# Editing a nanobody against a Microbacteriaceae ABM domain protein

The starting design is a 118-residue nanobody that sets CDR2 against a charged helical face of its target, an ABM domain-containing protein from Microbacteriaceae, while CDR3 reaches between the helices and the strands.

Target: MGGAPLIAKMVLLTVRDDRRNELLALLEATRVASTREPGTLQWQLHDDSDDPTTLALYESFLNENAVEEHDRSAAAIALVAAFDDCLAAPPIVHLLHTRQTGT

Starting nanobody: QVQLVESGGGLVQAGGSLRLSCAASGSIYSIEVMGWYRQAPGKERELVAAITTRSDDAYYADSVKGRFTISRDNAKNTVYLQMNSLKPEDTAVYYCAAINFRILKLYWGQGTQVTVSS

A model of the two together, with the target as the first chain:
């Protein structure tokens, strides 16, 4: 069996203006925690070039166990628990498998 | 839609024990973390304990370590909080919570009152 595709998430967050700094602090704590997780391969936060209320998060993981390790972290739990208070709309989430490309 | 039903709250004297239960129903397949939050009057809601539904790893706030134990029953999709050596500062409404990390959604129960008298 060849390697399984990586698991990825693309997340769009529409952030309340009056709670943006609080959410950014929780996002940064989760990013820092992810750097210590060997199965979390990418955890990248992006500003939307056209919409200042939108943040985009790209995550990639080696496998399902890596996703579970990340999701059970205290930082990830605290981040998700803040969404009802800090977001203006529910997060938009796309669960993805990385497309294989030729070489 | 996930529904969470708490039970087991009540009035107890300091030093006593209570056991809270939370049964989850509905679209529970993707619930990966369940836990307990509490909110005392005039304070922010705070995480007390959490447990993963696949590996039963548990997390505790420092203020409750050694006194509270979270556990769950996989077959019933029910989470328990055993609260021992209760103190007046544990007085709060206790809320069950469940997290669906596939859609990044947290679900809340309606809460159960715990009152610890001195």
């Amino acid at each position: 069996m060849g390697g399984a595709p990586l698991i990825a998430k693309m997340v769009l967050l529409t952030v309340r203006d009056d709670r943006r700094n609080e959410l950014l602090a929780l996002l940064e704590a989760t990013r820092v925690a992810s750097t210590r997780e060997p199965g979390t391969l990418q955890w990248q936060l992006h500003d939307d070039s056209d919409d200042p209320t939108t943040l985009a998060l790209y995550e990639s993981f080696l496998n399902e166990n890596a996703v579970e390790e990340h999701d059970r972290s205290a930082a990830a739990i605290a981040l998700v628990a803040a969404f009802d208070d800090c977001l203006a709309a529910p997060p938009i989430v796309h669960l993805l498998h990385t497309r294989q490309t030729g070489t | 839609q996930v529904q969470l039903v708490e039970s087991g709250g009540g009035l107890v004297q300091a030093g006593g024990s209570l056991r809270l239960s939370c049964a989850a129903s509905g679209s529970i397949y993707s619930i990966e973390v369940m836990g307990w939050y509490r909110q005392a009057p005039g304070k922010e809601r705070e995480l007390v304990a959490a447990i993963t539904t696949r590996s039963d790893d548990a997390y505790y706030a420092d203020s409750v370590k050694g006194r509270f134990t979270i556990s769950r029953d996989n077959a019933k999709n029910t989470v328990y909080l055993q609260m021992n050596s209760l103190k007046p500062e544990d007085t709060a409404v206790y809320y069950c919570a469940a997290i669906n990390f596939r859609i990044l959604k947290l679900y809340w129960g309606q809460g159960t009152q715990v009152t610890v008298s001195s």

Numbering runs sequentially along each chain, without an antibody scheme. The structures and binding effects are all model predictions, and experiments might show something different.

In CDR2, R54 and S55 engage the target's E68, while T52 and D57 meet its R72. CDR3 supplies mostly greasy contacts through I99, F101, L104 and L106. Each variant is made from the working design, the best so far, and compared with it.

## L104I

The binder's L104, in CDR3, nestles among the target's V11, F83, P91 and V93. If it became isoleucine, binding would probably be compromised. No reliable pose emerges, so there are no new contacts to read. Isoleucine is equally greasy but branches nearer the backbone, which may fit this patch poorly.

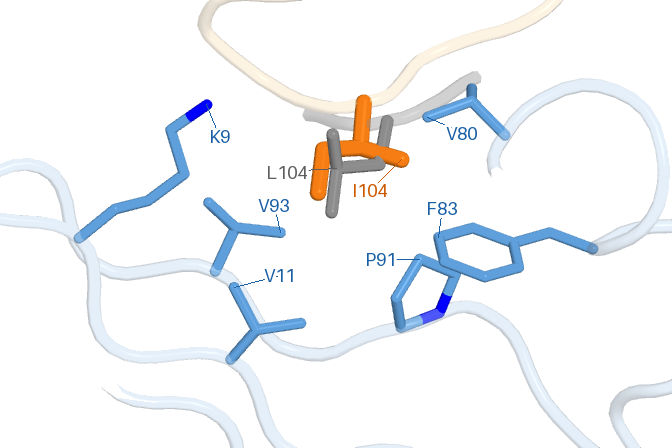
L104I beside the target's V11, F83, P91 and V93, with the old side chain gray, the new one orange and target residues blue. Only one of the repeated predictions is pictured each time, with dashes for its possible hydrogen bonds; the text follows the consensus of the predictions, so the two can differ.

## I99A/L104I

This variant pairs the same isoleucine with a trimming of CDR3's I99, which rests against the target's helical I77 and V80. It should bind less avidly than the working design, and its placement is uncertain. Alanine would give up hydrophobic surface, but L104I already loses alone, so the cost of I99A is unknown.

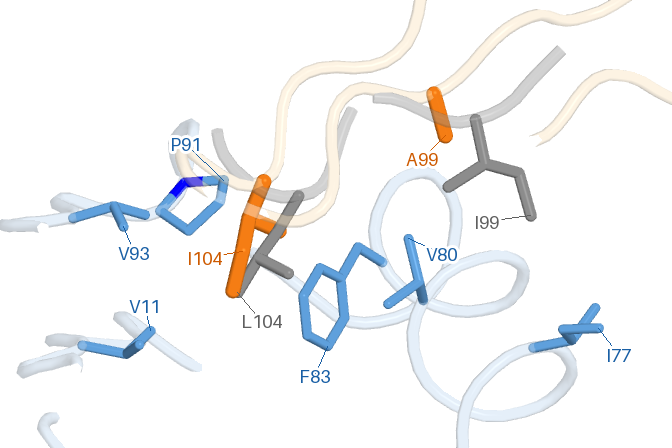
I99A/L104I with the target's I77, V80, V11, F83, P91 and V93.

## F101L

The binder's F101, also in CDR3, lies against the target's D71, A76, I77 and V80 and makes a backbone hydrogen bond to K9. The predicted effect of leucine here is unfavorable. The complex has no dependable pose; perhaps a smaller aliphatic side chain cannot cover what the flat ring does.

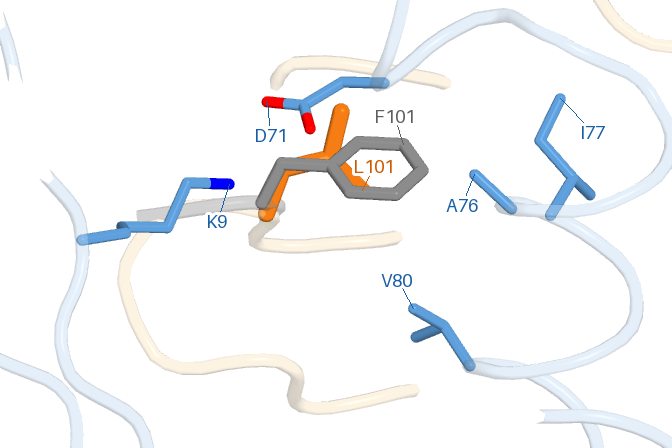
F101L among the target's K9, D71, A76, I77 and V80.

## L104V

Valine shortens the binder's L104 in its patch of target V11, F83, P91 and V93. This variant's predicted affinity is lower than the working design's, again without a settled pose. Valine shares isoleucine's early branch and has less bulk, suggesting that greasiness without reach is insufficient.

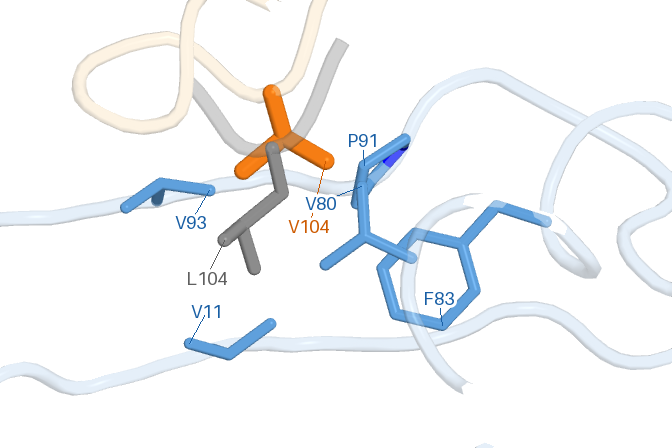
L104V beside the target's V11, F83, P91 and V93.

## E32R/L104I

The binder's E32, in CDR1, sits near two like charges, the target's E68 and D71. Here it becomes arginine, while isoleucine again replaces L104 in the hydrophobic patch. The variant should bind less tightly than the working design, and cannot be placed with confidence. Reversing the charge could relieve repulsion, but any benefit fails to offset L104I.

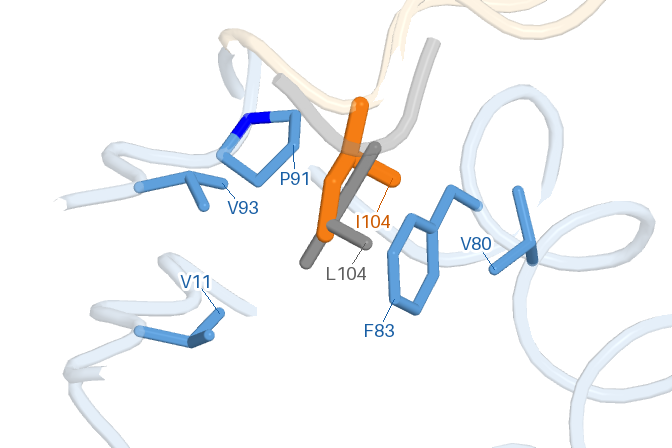
The L104I edit with the target's V11, V80, F83, P91 and V93.

## A58T

The binder's A58, in CDR2, has no steady contact with the target. With threonine there, the binder is predicted to engage more tightly, and this becomes the working design. T58 only grazes the target's R72, and the binder's I99 loses its contact with V80, so the contacts do not explain the gain.

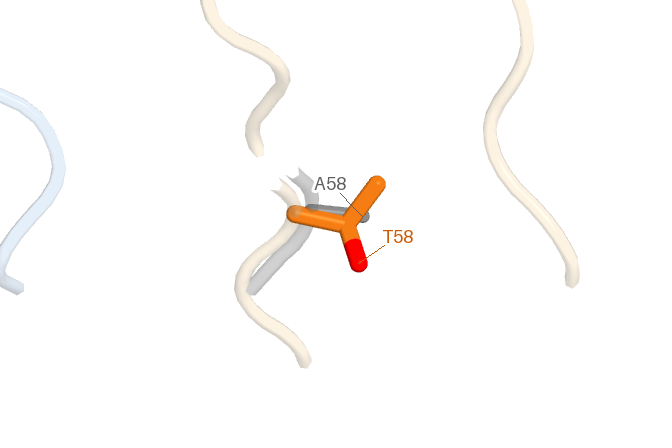
A58T, with the old binder laid onto the new pose and no target residue close enough to draw.

## F101Y/L104R

In the working design, F101 touches the target's D71 and V80, and L104 touches V11, V80, F83, P91 and V93. If they became tyrosine and arginine, binding would probably be severely compromised. No credible pose results. Burying a charge among hydrophobic residues is a plausible cause, though the added hydroxyl at 101 could also contribute.

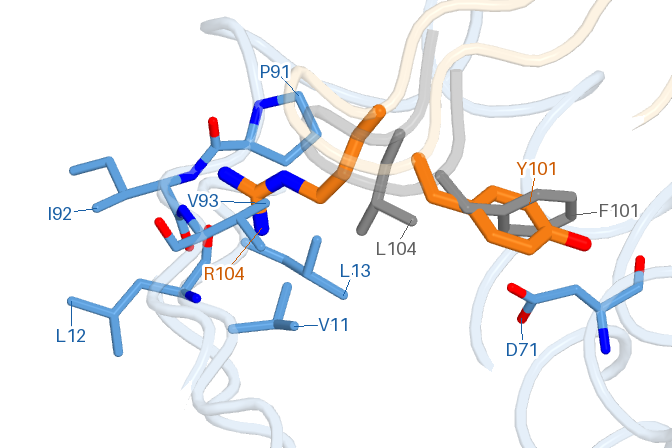
F101Y/L104R laid onto the earlier design's pose, near the target's V11, L12, L13, D71, P91 and V93.

## T52Y

The binder's T52, in CDR2, lies against the target's E68 and R72 and hydrogen-bonds to E68. With tyrosine there, the binder should bind far less avidly than the working design. Its position is unresolved, but the ring is probably too large for a spot that threonine fits closely.

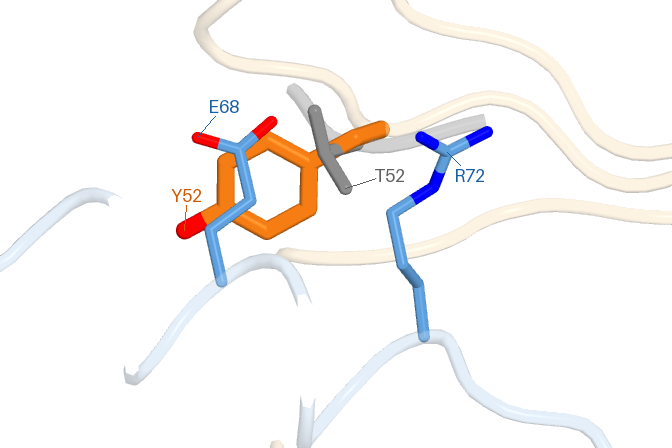
T52Y beside the target's E68 and R72.

## L106M

The binder's L106, in CDR3, contacts the target's helical A81. Methionine is predicted to be strongly favorable, and joins A58T in the working design. M106 keeps A81 and also reaches I77. Its longer, flexible chain may follow the nonpolar helix surface better than leucine does.

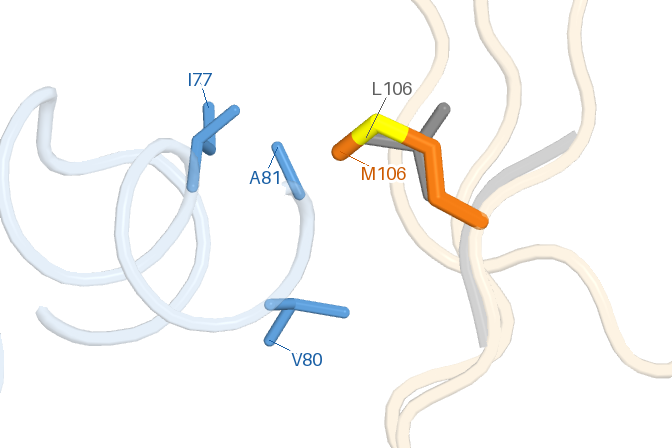
L106M with the target's I77, V80 and A81.

## S55R/I103L

CDR2's S55 hydrogen-bonds to the target's E68 through both side chain and backbone, while CDR3's I103 just brushes P91 and V93. With arginine and leucine in their places, predicted affinity is lower than the working design's.

R55 forms a salt bridge with the target's E68 and a hydrogen bond with N65, lying against both, but the backbone bond is gone. L103 remains as marginal as its predecessor. These contacts do not clearly account for the loss, and neither edit can be blamed alone.

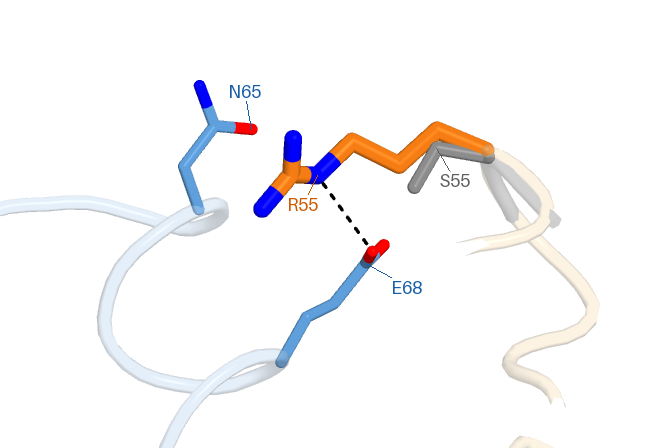
The S55R edit with the target's N65 and E68.

## Y59E

The binder's Y59, in CDR2, leans on the target's A74. With glutamate there, the variant should bind much less tightly than the working design. E59 of the binder only skims the target's R72 and A74. Elsewhere, the binder's D57 comes near the like-charged E68, V33 loses the target's D71, and framework L47 loses I77. The ring seemingly helps seat this whole side of the nanobody.

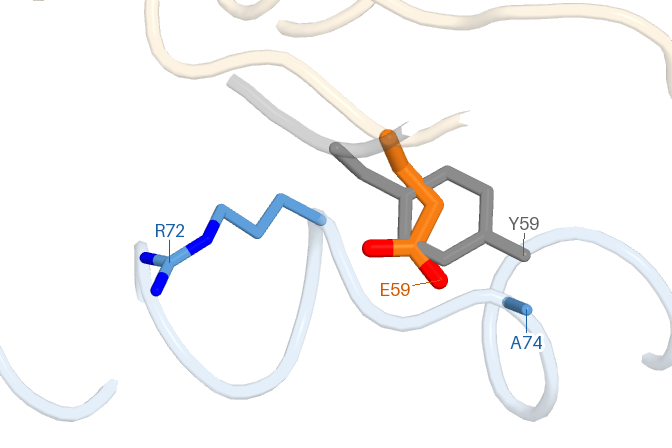
Y59E near the target's R72 and A74.

## T52E

Glutamate now replaces the binder's T52, which rests against the target's E68 and R72. The binder is expected to engage far less tightly than the working design, and no trustworthy pose appears. An acid might pair with R72, but it also approaches E68. Together with T52Y, this suggests little room for a larger side chain.

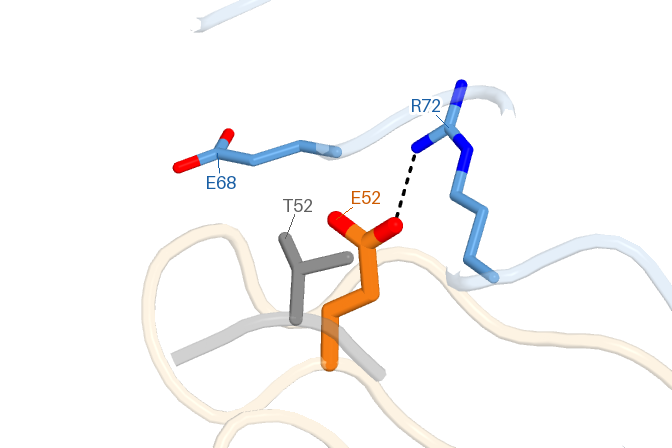
T52E beside the target's E68 and R72.

## S55R/L104Y

Arginine again replaces S55, with its two hydrogen bonds to the target's E68, and tyrosine replaces L104 among V11, F83, P91 and V93. With both edits, binding would probably be improved, so both enter the working design.

R55 makes its salt bridge to the target's E68 and hydrogen bond to N65, this time keeping the backbone bond to E68. Y104 lies against K9, V11, V80, F83 and P91 and hydrogen-bonds to the target's strand residues K9 and E59. The ring plausibly fills the greasy patch while its hydroxyl reaches polar partners, though this variant cannot apportion the credit.

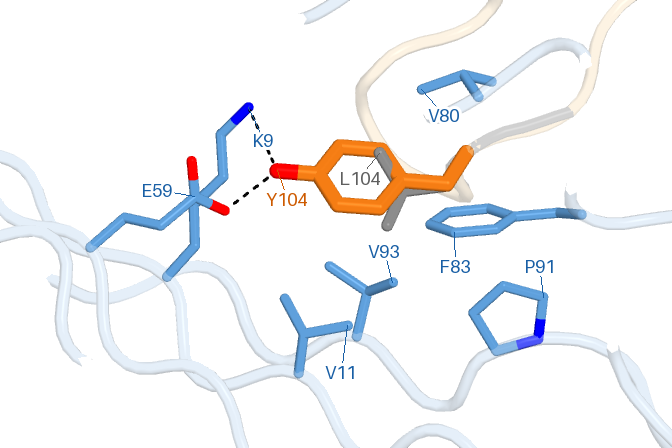
The L104Y edit among the target's K9, V11, E59, V80, F83, P91 and V93.

## Y104L

This edit restores leucine in place of Y104, which bonds to the target's K9 and E59, and leaves R55 alone. The binder should bind less avidly than the working design. Leucine regains V93 and keeps most of the hydrophobic contacts, but loses both hydrogen bonds and the packing against K9. That isolates a benefit from tyrosine, probably through those polar partners.

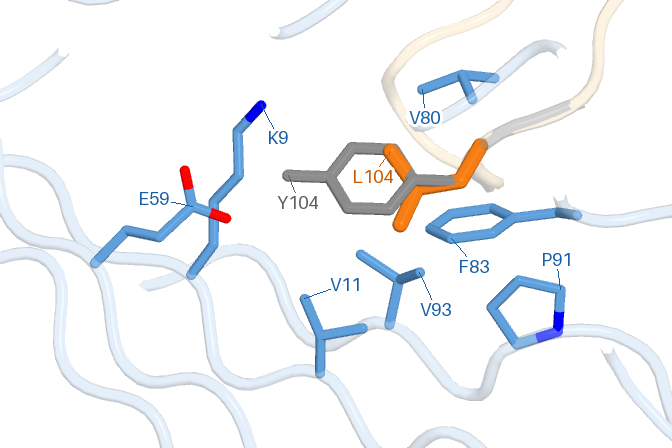
Y104L among the target's K9, V11, E59, V80, F83, P91 and V93.

## R55T

Threonine replaces the binder's R55, which spans the target's N65 and E68. The predicted effect is unfavorable. T55 retains just a hydrogen bond to E68, and the binder's V33 loses contact with R72. Arginine's reach and charge appear useful in this background, although the comparison is with threonine rather than the original serine.

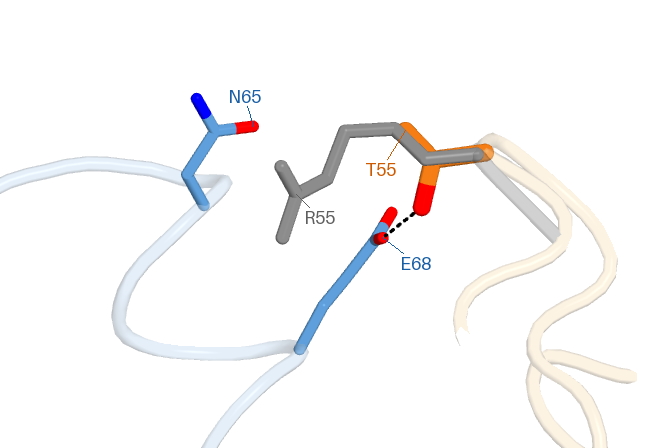
R55T beside the target's N65 and E68.

## R54K/F101N

CDR2's R54 forms salt bridges with the target's E64 and E68 and a hydrogen bond with N65. F101 touches D71 and V80 and bonds through its backbone to K9. With lysine and asparagine respectively, predicted affinity is far lower, and the pose is indeterminate. Lysine offers fewer hydrogen-bonding options and asparagine gives up the ring, so either or both could be responsible.

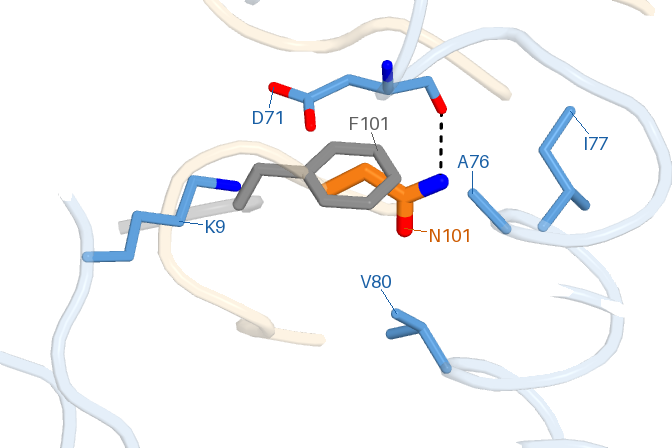
The F101N edit among the target's K9, D71, A76, I77 and V80.

## The resulting design

The best design overall carries S55R/A58T/L104Y/L106M. It is predicted to bind far better than the start, with a confidently modelled interface.

Final nanobody: QVQLVESGGGLVQAGGSLRLSCAASGSIYSIEVMGWYRQAPGKERELVAAITTRRDDTYYADSVKGRFTISRDNAKNTVYLQMNSLKPEDTAVYYCAAINFRIYKMYWGQGTQVTVSS

In this complex, the binder's I99 touches both I77 and V80 of the target, and K105 forms a salt bridge with D84. M106 contacts only A81, so its earlier reach to I77 may not fully explain its benefit.

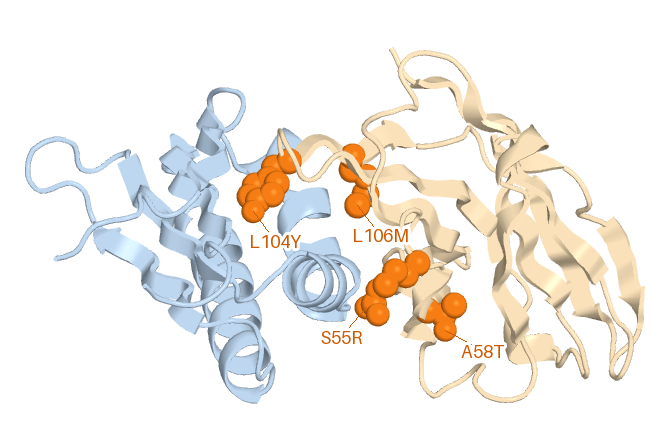
The final complex, with the target pale blue, the binder pale orange and side chains that differ from the start as orange spheres.

## What this target wants

At the target's E64, N65 and E68, the predictions favor long, positive side chains, supplied by the binder's R54 and R55, although only 55 is varied alone. Beside them, they favor a small threonine at 52 and tyrosine at 59, while D57 pairs with the target's R72. Threonine at 58 is preferred for unclear reasons.

In CDR3, they favor phenylalanine at 101, flexible methionine at 106, and tyrosine at 104, which both covers the hydrophobic patch and bonds to the target's K9 and E59. They argue against bulk or acid at 52, acid at 59, a smaller side chain at 101, and beta-branched residues at 104. Arginine at 104 also looks risky, though it appears only alongside another edit.